# Fitting a minibinder to the loops of FliW

The binding site on the flagellar assembly factor FliW from Nitrospinota poses a mixed chemical problem. It consists largely of loops, where aromatic and aliphatic side chains lie among acidic residues and exposed backbone. A binder has to cover the greasy parts while leaving the polar groups with partners or access to water.

Target sequence: MQFETVRFGLIEFDEEDVLEFPVGIYGFEREQRFVLVPFDPNIDCPLQWLQSLTTPGLAFVVTDPYAFMPDYRWSLSLEEERQVDKDGADEISVLIIVTVPDAYTDMTGNFLAPLVINPRTRLARQVVLTTVEYDTRHYLLPDEVRAGAKIAAE

Starting binder, a helical protein of 88 residues: SSLEEIFERLAKKNKQHQGFGKLLLDALKKGEEKVDLKKAFEILDKIEKTKDEEEFEKLKKELYEEMKKAAKNKYQEFLLGILFSFLK

The two are predicted to dock like this:
Amino acid sequence: MQFETVRFGLIEFDEEDVLEFPVGIYGFEREQRFVLVPFDPNIDCPLQWLQSLTTPGLAFVVTDPYAFMPDYRWSLSLEEERQVDKDGADEISVLIIVTVPDAYTDMTGNFLAPLVINPRTRLARQVVLTTVEYDTRHYLLPDEVRAGAKIAAE
Amino acid sequence: SSLEEIFERLAKKNKQHQGFGKLLLDALKKGEEKVDLKKAFEILDKIEKTKDEEEFEKLKKELYEEMKKAAKNKYQEFLLGILFSFLK
């Protein structure tokens, strides 16, 4: 399958690579089909692009929240499990949306509203966690890195 | 140390990389023995000389893989990967 994108030009992918978001993402409820693209083709980077297969110019930066918060905790309600067609053997994947400003060392992640993905069904949705209080704009990089960037930018 | 020089040269043109260099140096210093420093400096010399974008990306990957050998854990590998992904 092929899709023309603004950032990556023509991308090729298989149907099993497509992530289906039946209700979209908050603020983008009509965006229902996505594919993951490596952030860097040559570097093993924890960041990835979640590229829309509807809107060529729309992509989110996403990452594994456990890369930055090893004690990250999340759970799904029974209804949320049903919406990704989870059975008892399924192991659900989780990603968070990352905001990368011009000063990239200030990047933040939305730990409150992760994307949950069933790898078997390729169904996914964004959920808002209710049993924990996480930030929607939590800094991913240590303060030491960010402090150095601010000093250099003066 | 030799890792310190590598990070200083990588960060020379971009102040945002300098904070990364300091953090990563402290984290990777204990694993410095695992890095083929001669190879790493040869790659870095080529990076600084090349004008070809495709060659730059290939050399960047080679240097990343060499420096990753000093990482003690996956988190340190992730930080190094982020730094290298933002090198231009």

All structures here, and all verdicts on whether a mutation strengthens, weakens or maintains binding, come from computation rather than measurement. Each trial mutates the best binder so far, called the parent.

## 1. K60A and F84K

Together, K60A in helix 4 and F84K in helix 5 are expected to hurt greatly. In the parent, Lys60 forms a salt bridge with target Asp40, and Phe84 rests against target Ile43. The variant cannot be placed reliably on FliW, so either the missing charge pair or the lost hydrophobic ring could be responsible.

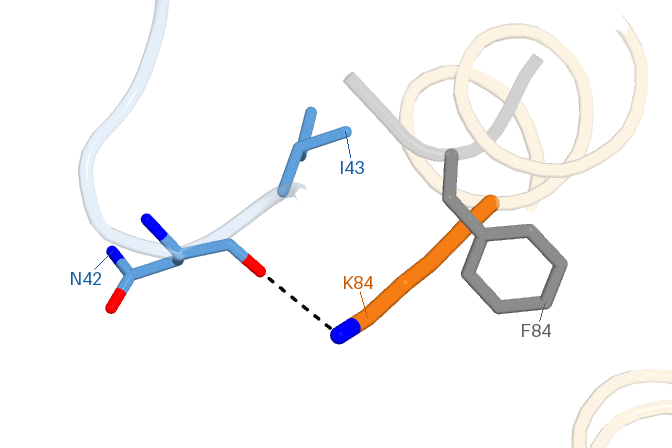
F84K beside target Asn42 and Ile43, with the old side chain gray, the new one orange and target residues blue. The close-ups each come from a single predicted structure, whose polar contacts are dashed; only those that persist from model to model count as bonds in the text.

## 2. I82Y

I82Y, in helix 5, is expected to hurt badly. The parent's isoleucine lies against target Pro46 and Phe68, whereas tyrosine meets target Phe39, Leu47 and Tyr104. The binder shifts, and its Gln16 loses contact with target Ala103 and Tyr104. The larger ring apparently cannot fit the original arrangement.

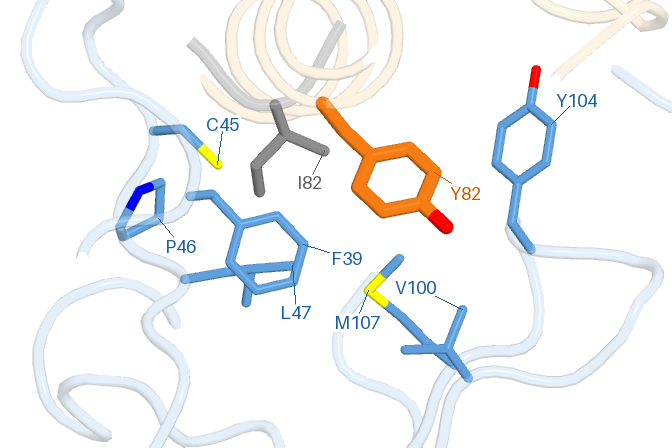
I82Y among target Phe39, Pro46, Leu47 and Tyr104.

## 3. L23Y

In helix 2, L23Y is expected to help. Tyrosine keeps the leucine's contacts with target Pro142 and Val145 and also reaches target Glu144. Elsewhere, binder Leu79 gains target Pro142, while binder Phe20 leaves target Thr105. The broad ring probably covers this patch more fully. This variant becomes the parent.

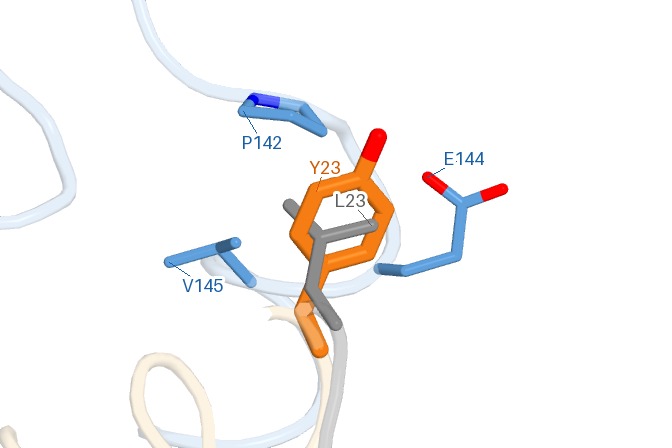
L23Y against target Pro142, Glu144 and Val145.

## 4. K15G and F78N

Pairing K15G in helix 2 with F78N in helix 5 is expected to make little difference, so the parent stays. Glycine gives up the lysine's contact with target Ala152. Asparagine keeps the phenylalanine's contact with target Pro46 but loses target Ala67. A salt bridge gained between binder Lys74 and target Asp44 may offset these losses.

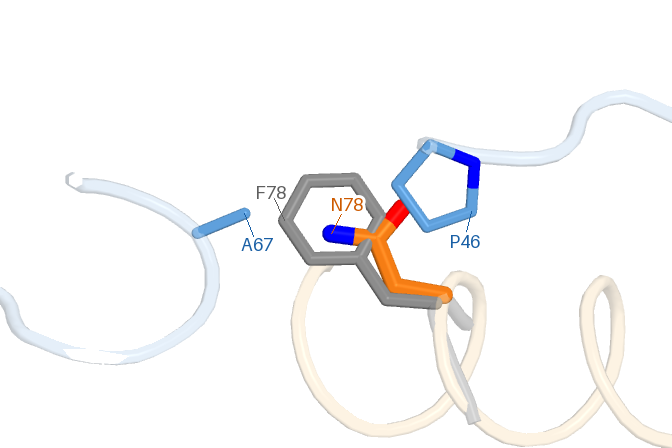
F78N beside target Pro46 and Ala67.

## 5. Y23R and S85E

Y23R combined with S85E is expected to hurt severely. The parent's Tyr23 covers target Pro142, Glu144 and Val145, and its Ser85, in helix 5, sits against target Phe39 and Cys45. No dependable model of the variant complex emerges. Burying glutamate against nonpolar residues could be costly, but the two effects cannot be separated.

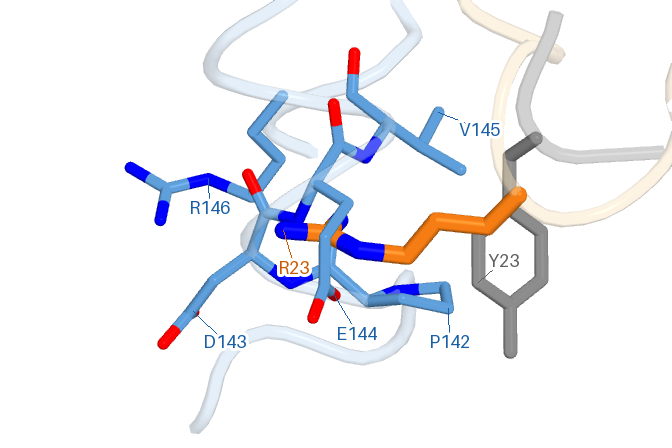
Y23R laid onto the parent's pose, near target Pro142, Glu144 and Val145.

## 6. L10G and Q16E

L10G in helix 1 and Q16E in helix 2 are jointly expected to hurt. Binder position 10 has no lasting target contact before or after. Glutamate keeps the glutamine's contacts with target Ala103 and Tyr104 but drops a hydrogen bond to the backbone of target Asp102. Glycine may loosen its helix, or the new charge may suit this neighbourhood poorly.

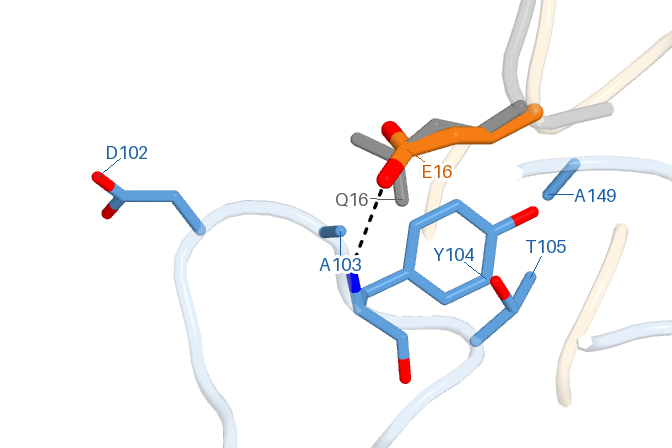
Q16E near target Asp102, Ala103 and Tyr104.

## 7. F20M and Y23E

The helix 2 pair F20M and Y23E is expected to hurt. Methionine retains the phenylalanine's contacts with target Tyr104 and Val145 but misses target Leu141. Glutamate loses the tyrosine's contact with target Pro142 and brings negative charge close to target Glu144. Thinner packing and repulsion may both contribute.

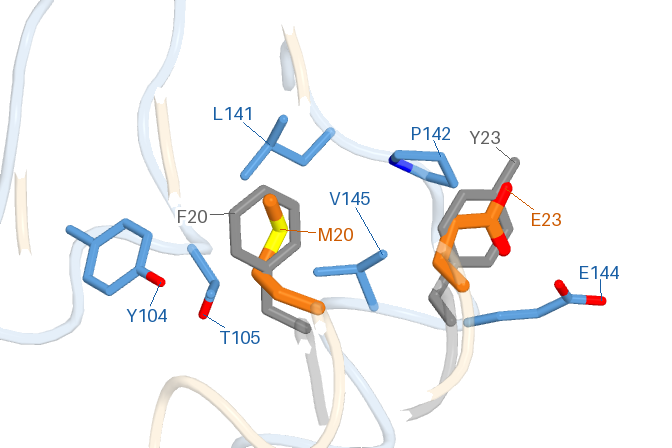
F20M and Y23E with target Tyr104, Leu141, Pro142, Glu144 and Val145.

## 8. L79V and S85W

Making L79V and S85W in helix 5 is expected to hurt greatly. Valine still touches target Pro142, and tryptophan inherits the serine's partners, target Phe39 and Cys45. Farther away, binder Gln16 loses its hydrogen bonds to the target backbone. Accommodating the bulky indole may disturb the interface, although the valine could share the blame.

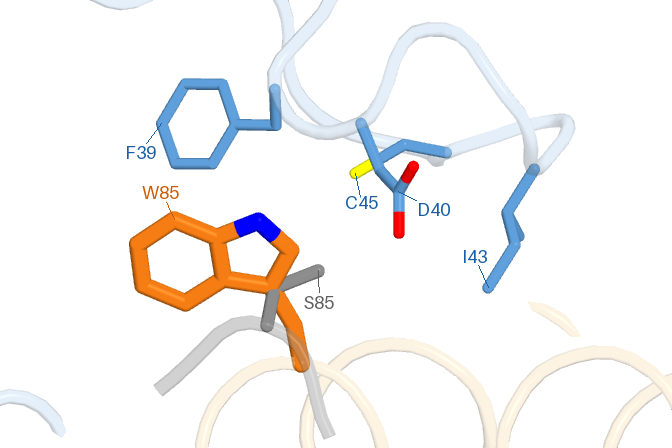
S85W beside target Phe39, Asp40, Ile43 and Cys45.

## 9. Y75R and F78L

Binding is expected to stay about the same with Y75R and F78L, both in helix 5, and neither is kept. Binder position 75 only grazes the target as either residue. Leucine preserves the phenylalanine's contacts with target Pro46 and Ala67, suggesting that this spot needs no aromatic ring.

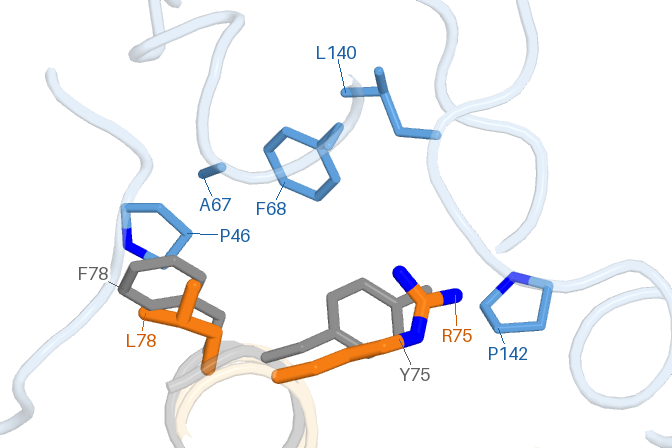
F78L and Y75R near target Pro46, Ala67, Phe68 and Pro142.

## 10. S85L

On its own, S85L is expected to hurt badly. Leucine keeps the serine's contact with target Phe39 but loses target Cys45. Its neighbours suffer too: binder Ile82, Phe84 and Phe86 part from target Pro46, Ile43 and Phe39, respectively. A larger side chain seems to wedge helix 5 away, even when its chemistry matches the nonpolar surface.

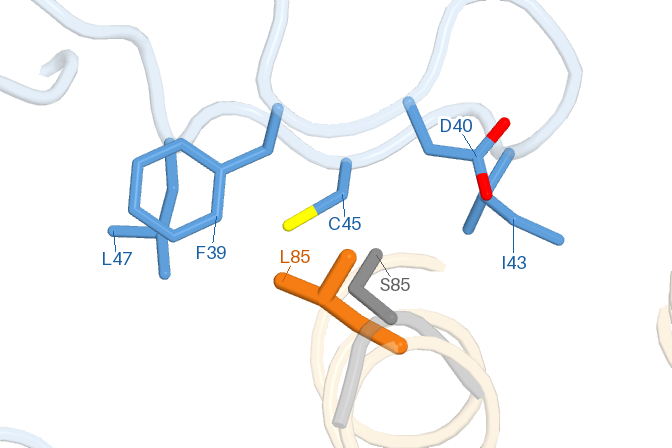
S85L among target Phe39, Ile43 and Cys45.

## 11. F20D

F20D is expected to hurt severely. The parent's ring spans target Tyr104, Leu141 and Val145. Aspartate instead forms hydrogen bonds to target Tyr104 and Thr105 in a shifted pose, and binder Gln16 loses its bonds to the target backbone. The new polar contacts probably cannot repay the cost of dehydrating a charge and abandoning hydrophobic packing.

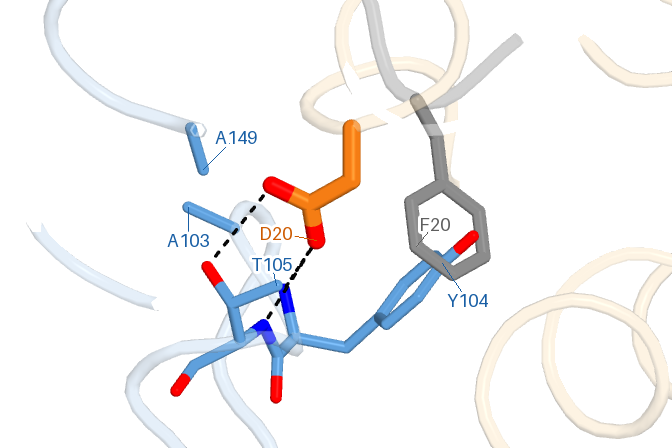
F20D near target Ala103, Tyr104 and Thr105, with the parent laid onto the new pose.

## 12. D26K and F78N

Together, D26K in helix 2 and F78N are expected to help, and both join Tyr23 in the new parent. Binder position 26 makes no persistent target contact as either residue. Asparagine again keeps target Pro46 and loses target Ala67, while binder Lys74 gains a salt bridge to target Asp44.

Those changes also occur in trial 4, so the contacts do not explain the gain. A more positive binder might suit this acidic site, but neither mutation is tested alone.

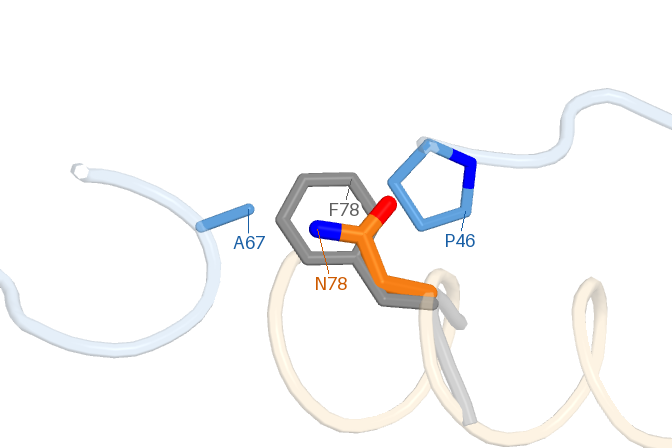
F78N next to target Pro46 and Ala67.

## 13. S85L

Applied to the new parent, S85L is expected to hurt. Leucine keeps target Phe39 and trades target Cys45 for Asp40 and Leu47. Binder Ile82, Phe84 and Phe86 each lose a contact. The penalty is smaller than in trial 10, but again points to crowding.

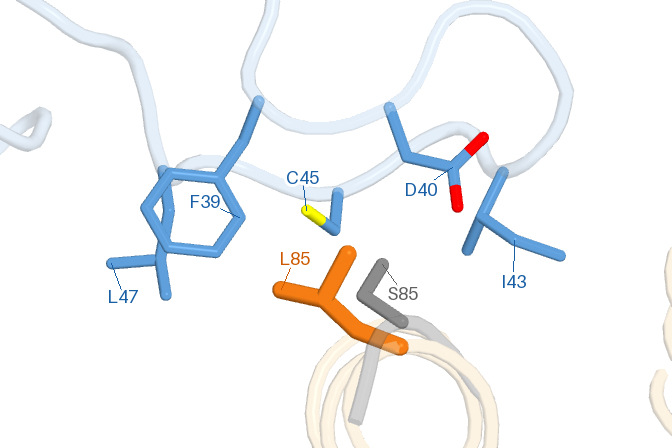
S85L with target Phe39, Asp40, Cys45 and Leu47.

## 14. Q16S

Q16S is expected to be roughly neutral and is not carried forward. Serine touches target Tyr104 but lacks the glutamine's hydrogen bonds to the backbone of target Asp102 and Tyr104. Binder Phe20 picks up target Thr105. The lost bonds may be worth little, since water can satisfy the same groups.

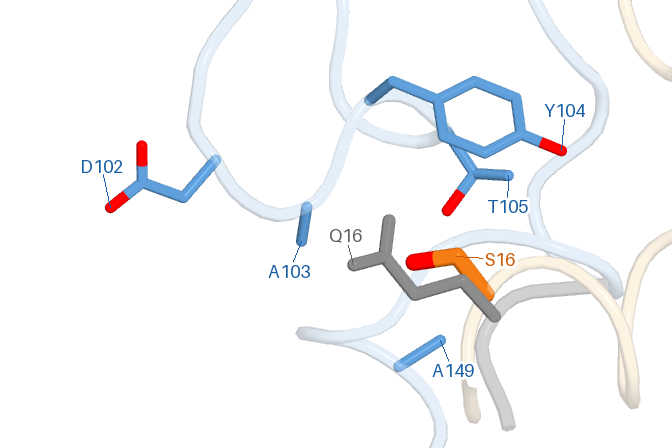
Q16S near target Asp102, Tyr104 and Thr105.

## 15. G81P and F86Q

G81P with F86Q, both in helix 5, is expected to hurt greatly. The parent's Phe86 nestles among target Phe39, Leu47, Val100, Tyr104 and Met107, of which glutamine reaches only Tyr104. Proline presses on target Cys45, which glycine merely brushes. Vacating the hydrophobic pocket and distorting the helix with proline are both plausible causes.

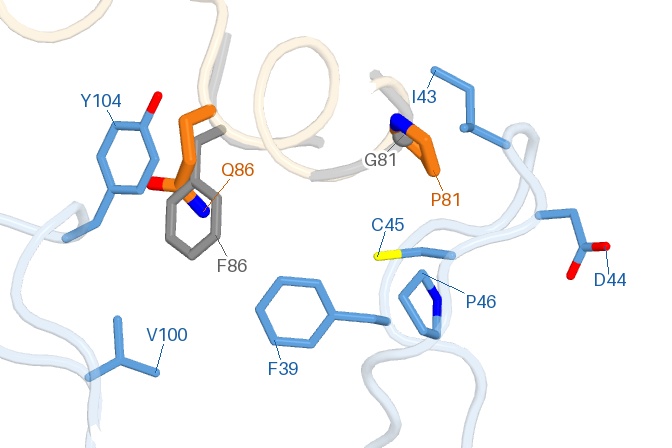
F86Q and G81P among target Phe39, Cys45, Val100 and Tyr104.

## 16. F20K

The single mutation F20K is expected to hurt. Lysine touches target Thr105 in place of the ring's partners, target Tyr104, Leu141 and Val145. Since both charges fare worse than phenylalanine here, the likely common cause is lost nonpolar packing.

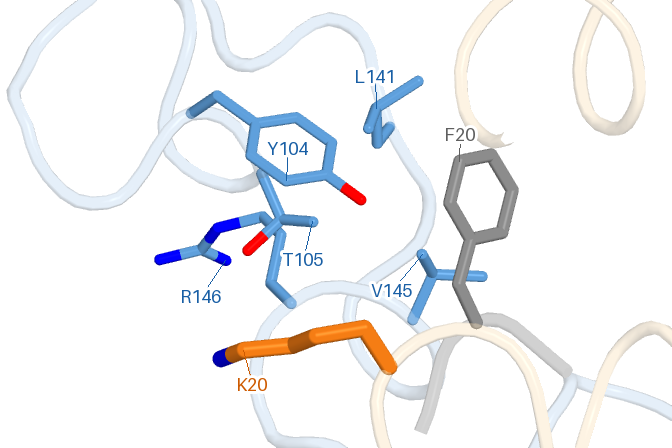
F20K beside target Tyr104, Thr105, Leu141 and Val145.

## 17. F86I

F86I is expected to hurt. Of the target pocket around the parent's phenylalanine, isoleucine contacts only Tyr104, and binder Ser85 also loses target Phe39. Hydrophobicity alone appears insufficient, as a short, branched side chain lacks the ring's reach.

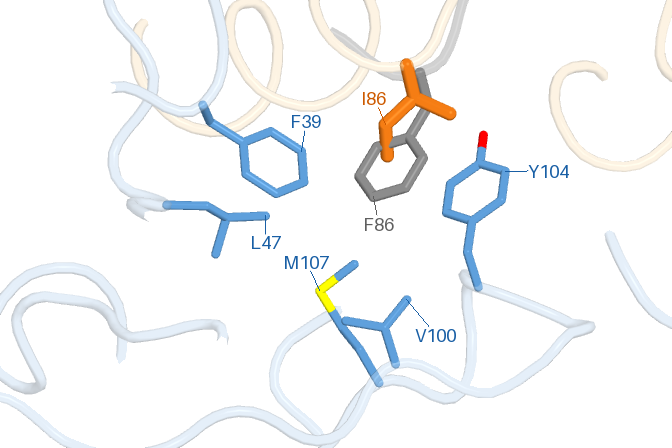
F86I among target Phe39, Leu47, Val100, Tyr104 and Met107.

## 18. Q16S and Y23E

Combining Q16S with Y23E is expected to hurt. Serine again forgoes the hydrogen bonds to the target backbone, while glutamate lies against target Glu144 and Val145 and loses target Pro142. Because Q16S alone is neutral on this parent, Y23E is the likely cause, perhaps through reduced coverage and the closeness of two acids.

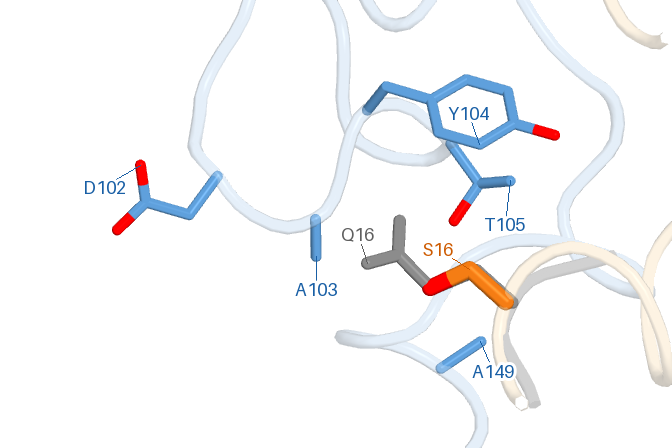
Q16S beside target Asp102, Ala103 and Tyr104.

## What FliW wants from a binder

The best design is the variant from trial 12. It carries L23Y, D26K and F78N and is predicted to bind better than the start, with a confidently modelled interface.

Final sequence: SSLEEIFERLAKKNKQHQGFGKYLLKALKKGEEKVDLKKAFEILDKIEKTKDEEEFEKLKKELYEEMKKAAKNKYQENLLGILFSFLK

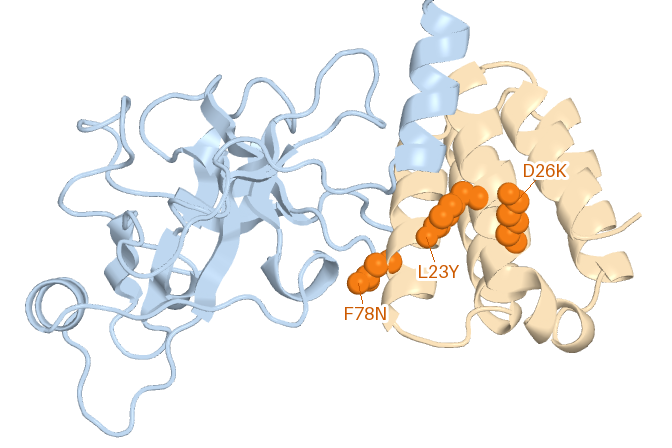
The final complex, with FliW pale blue, the binder pale orange and the side chains from L23Y, D26K and F78N as orange spheres.

On binder helix 5, the predictions favor closely fitted shapes: Phe86 in the hydrophobic pocket between target Phe39 and Tyr104, Ile82 against target Pro46 and Phe68, and a small Ser85 beside target Cys45. On binder helix 2 they favor aromatic rings, with Phe20 spanning target Tyr104, Leu141 and Val145, and Tyr23 covering target Pro142, Glu144 and Val145.

The preferred binder also pairs Lys60 and Lys74 with target Asp40 and Asp44 and sets Phe84 against target Ile43, although no trial isolates these contributions. Binder positions 15, 75 and 78 appear more tolerant, and position 16 accepts serine.

The predictions argue against bulk at binder position 85, tyrosine at 82, a smaller replacement for the ring at 86, either charge at 20 and an acid at 23.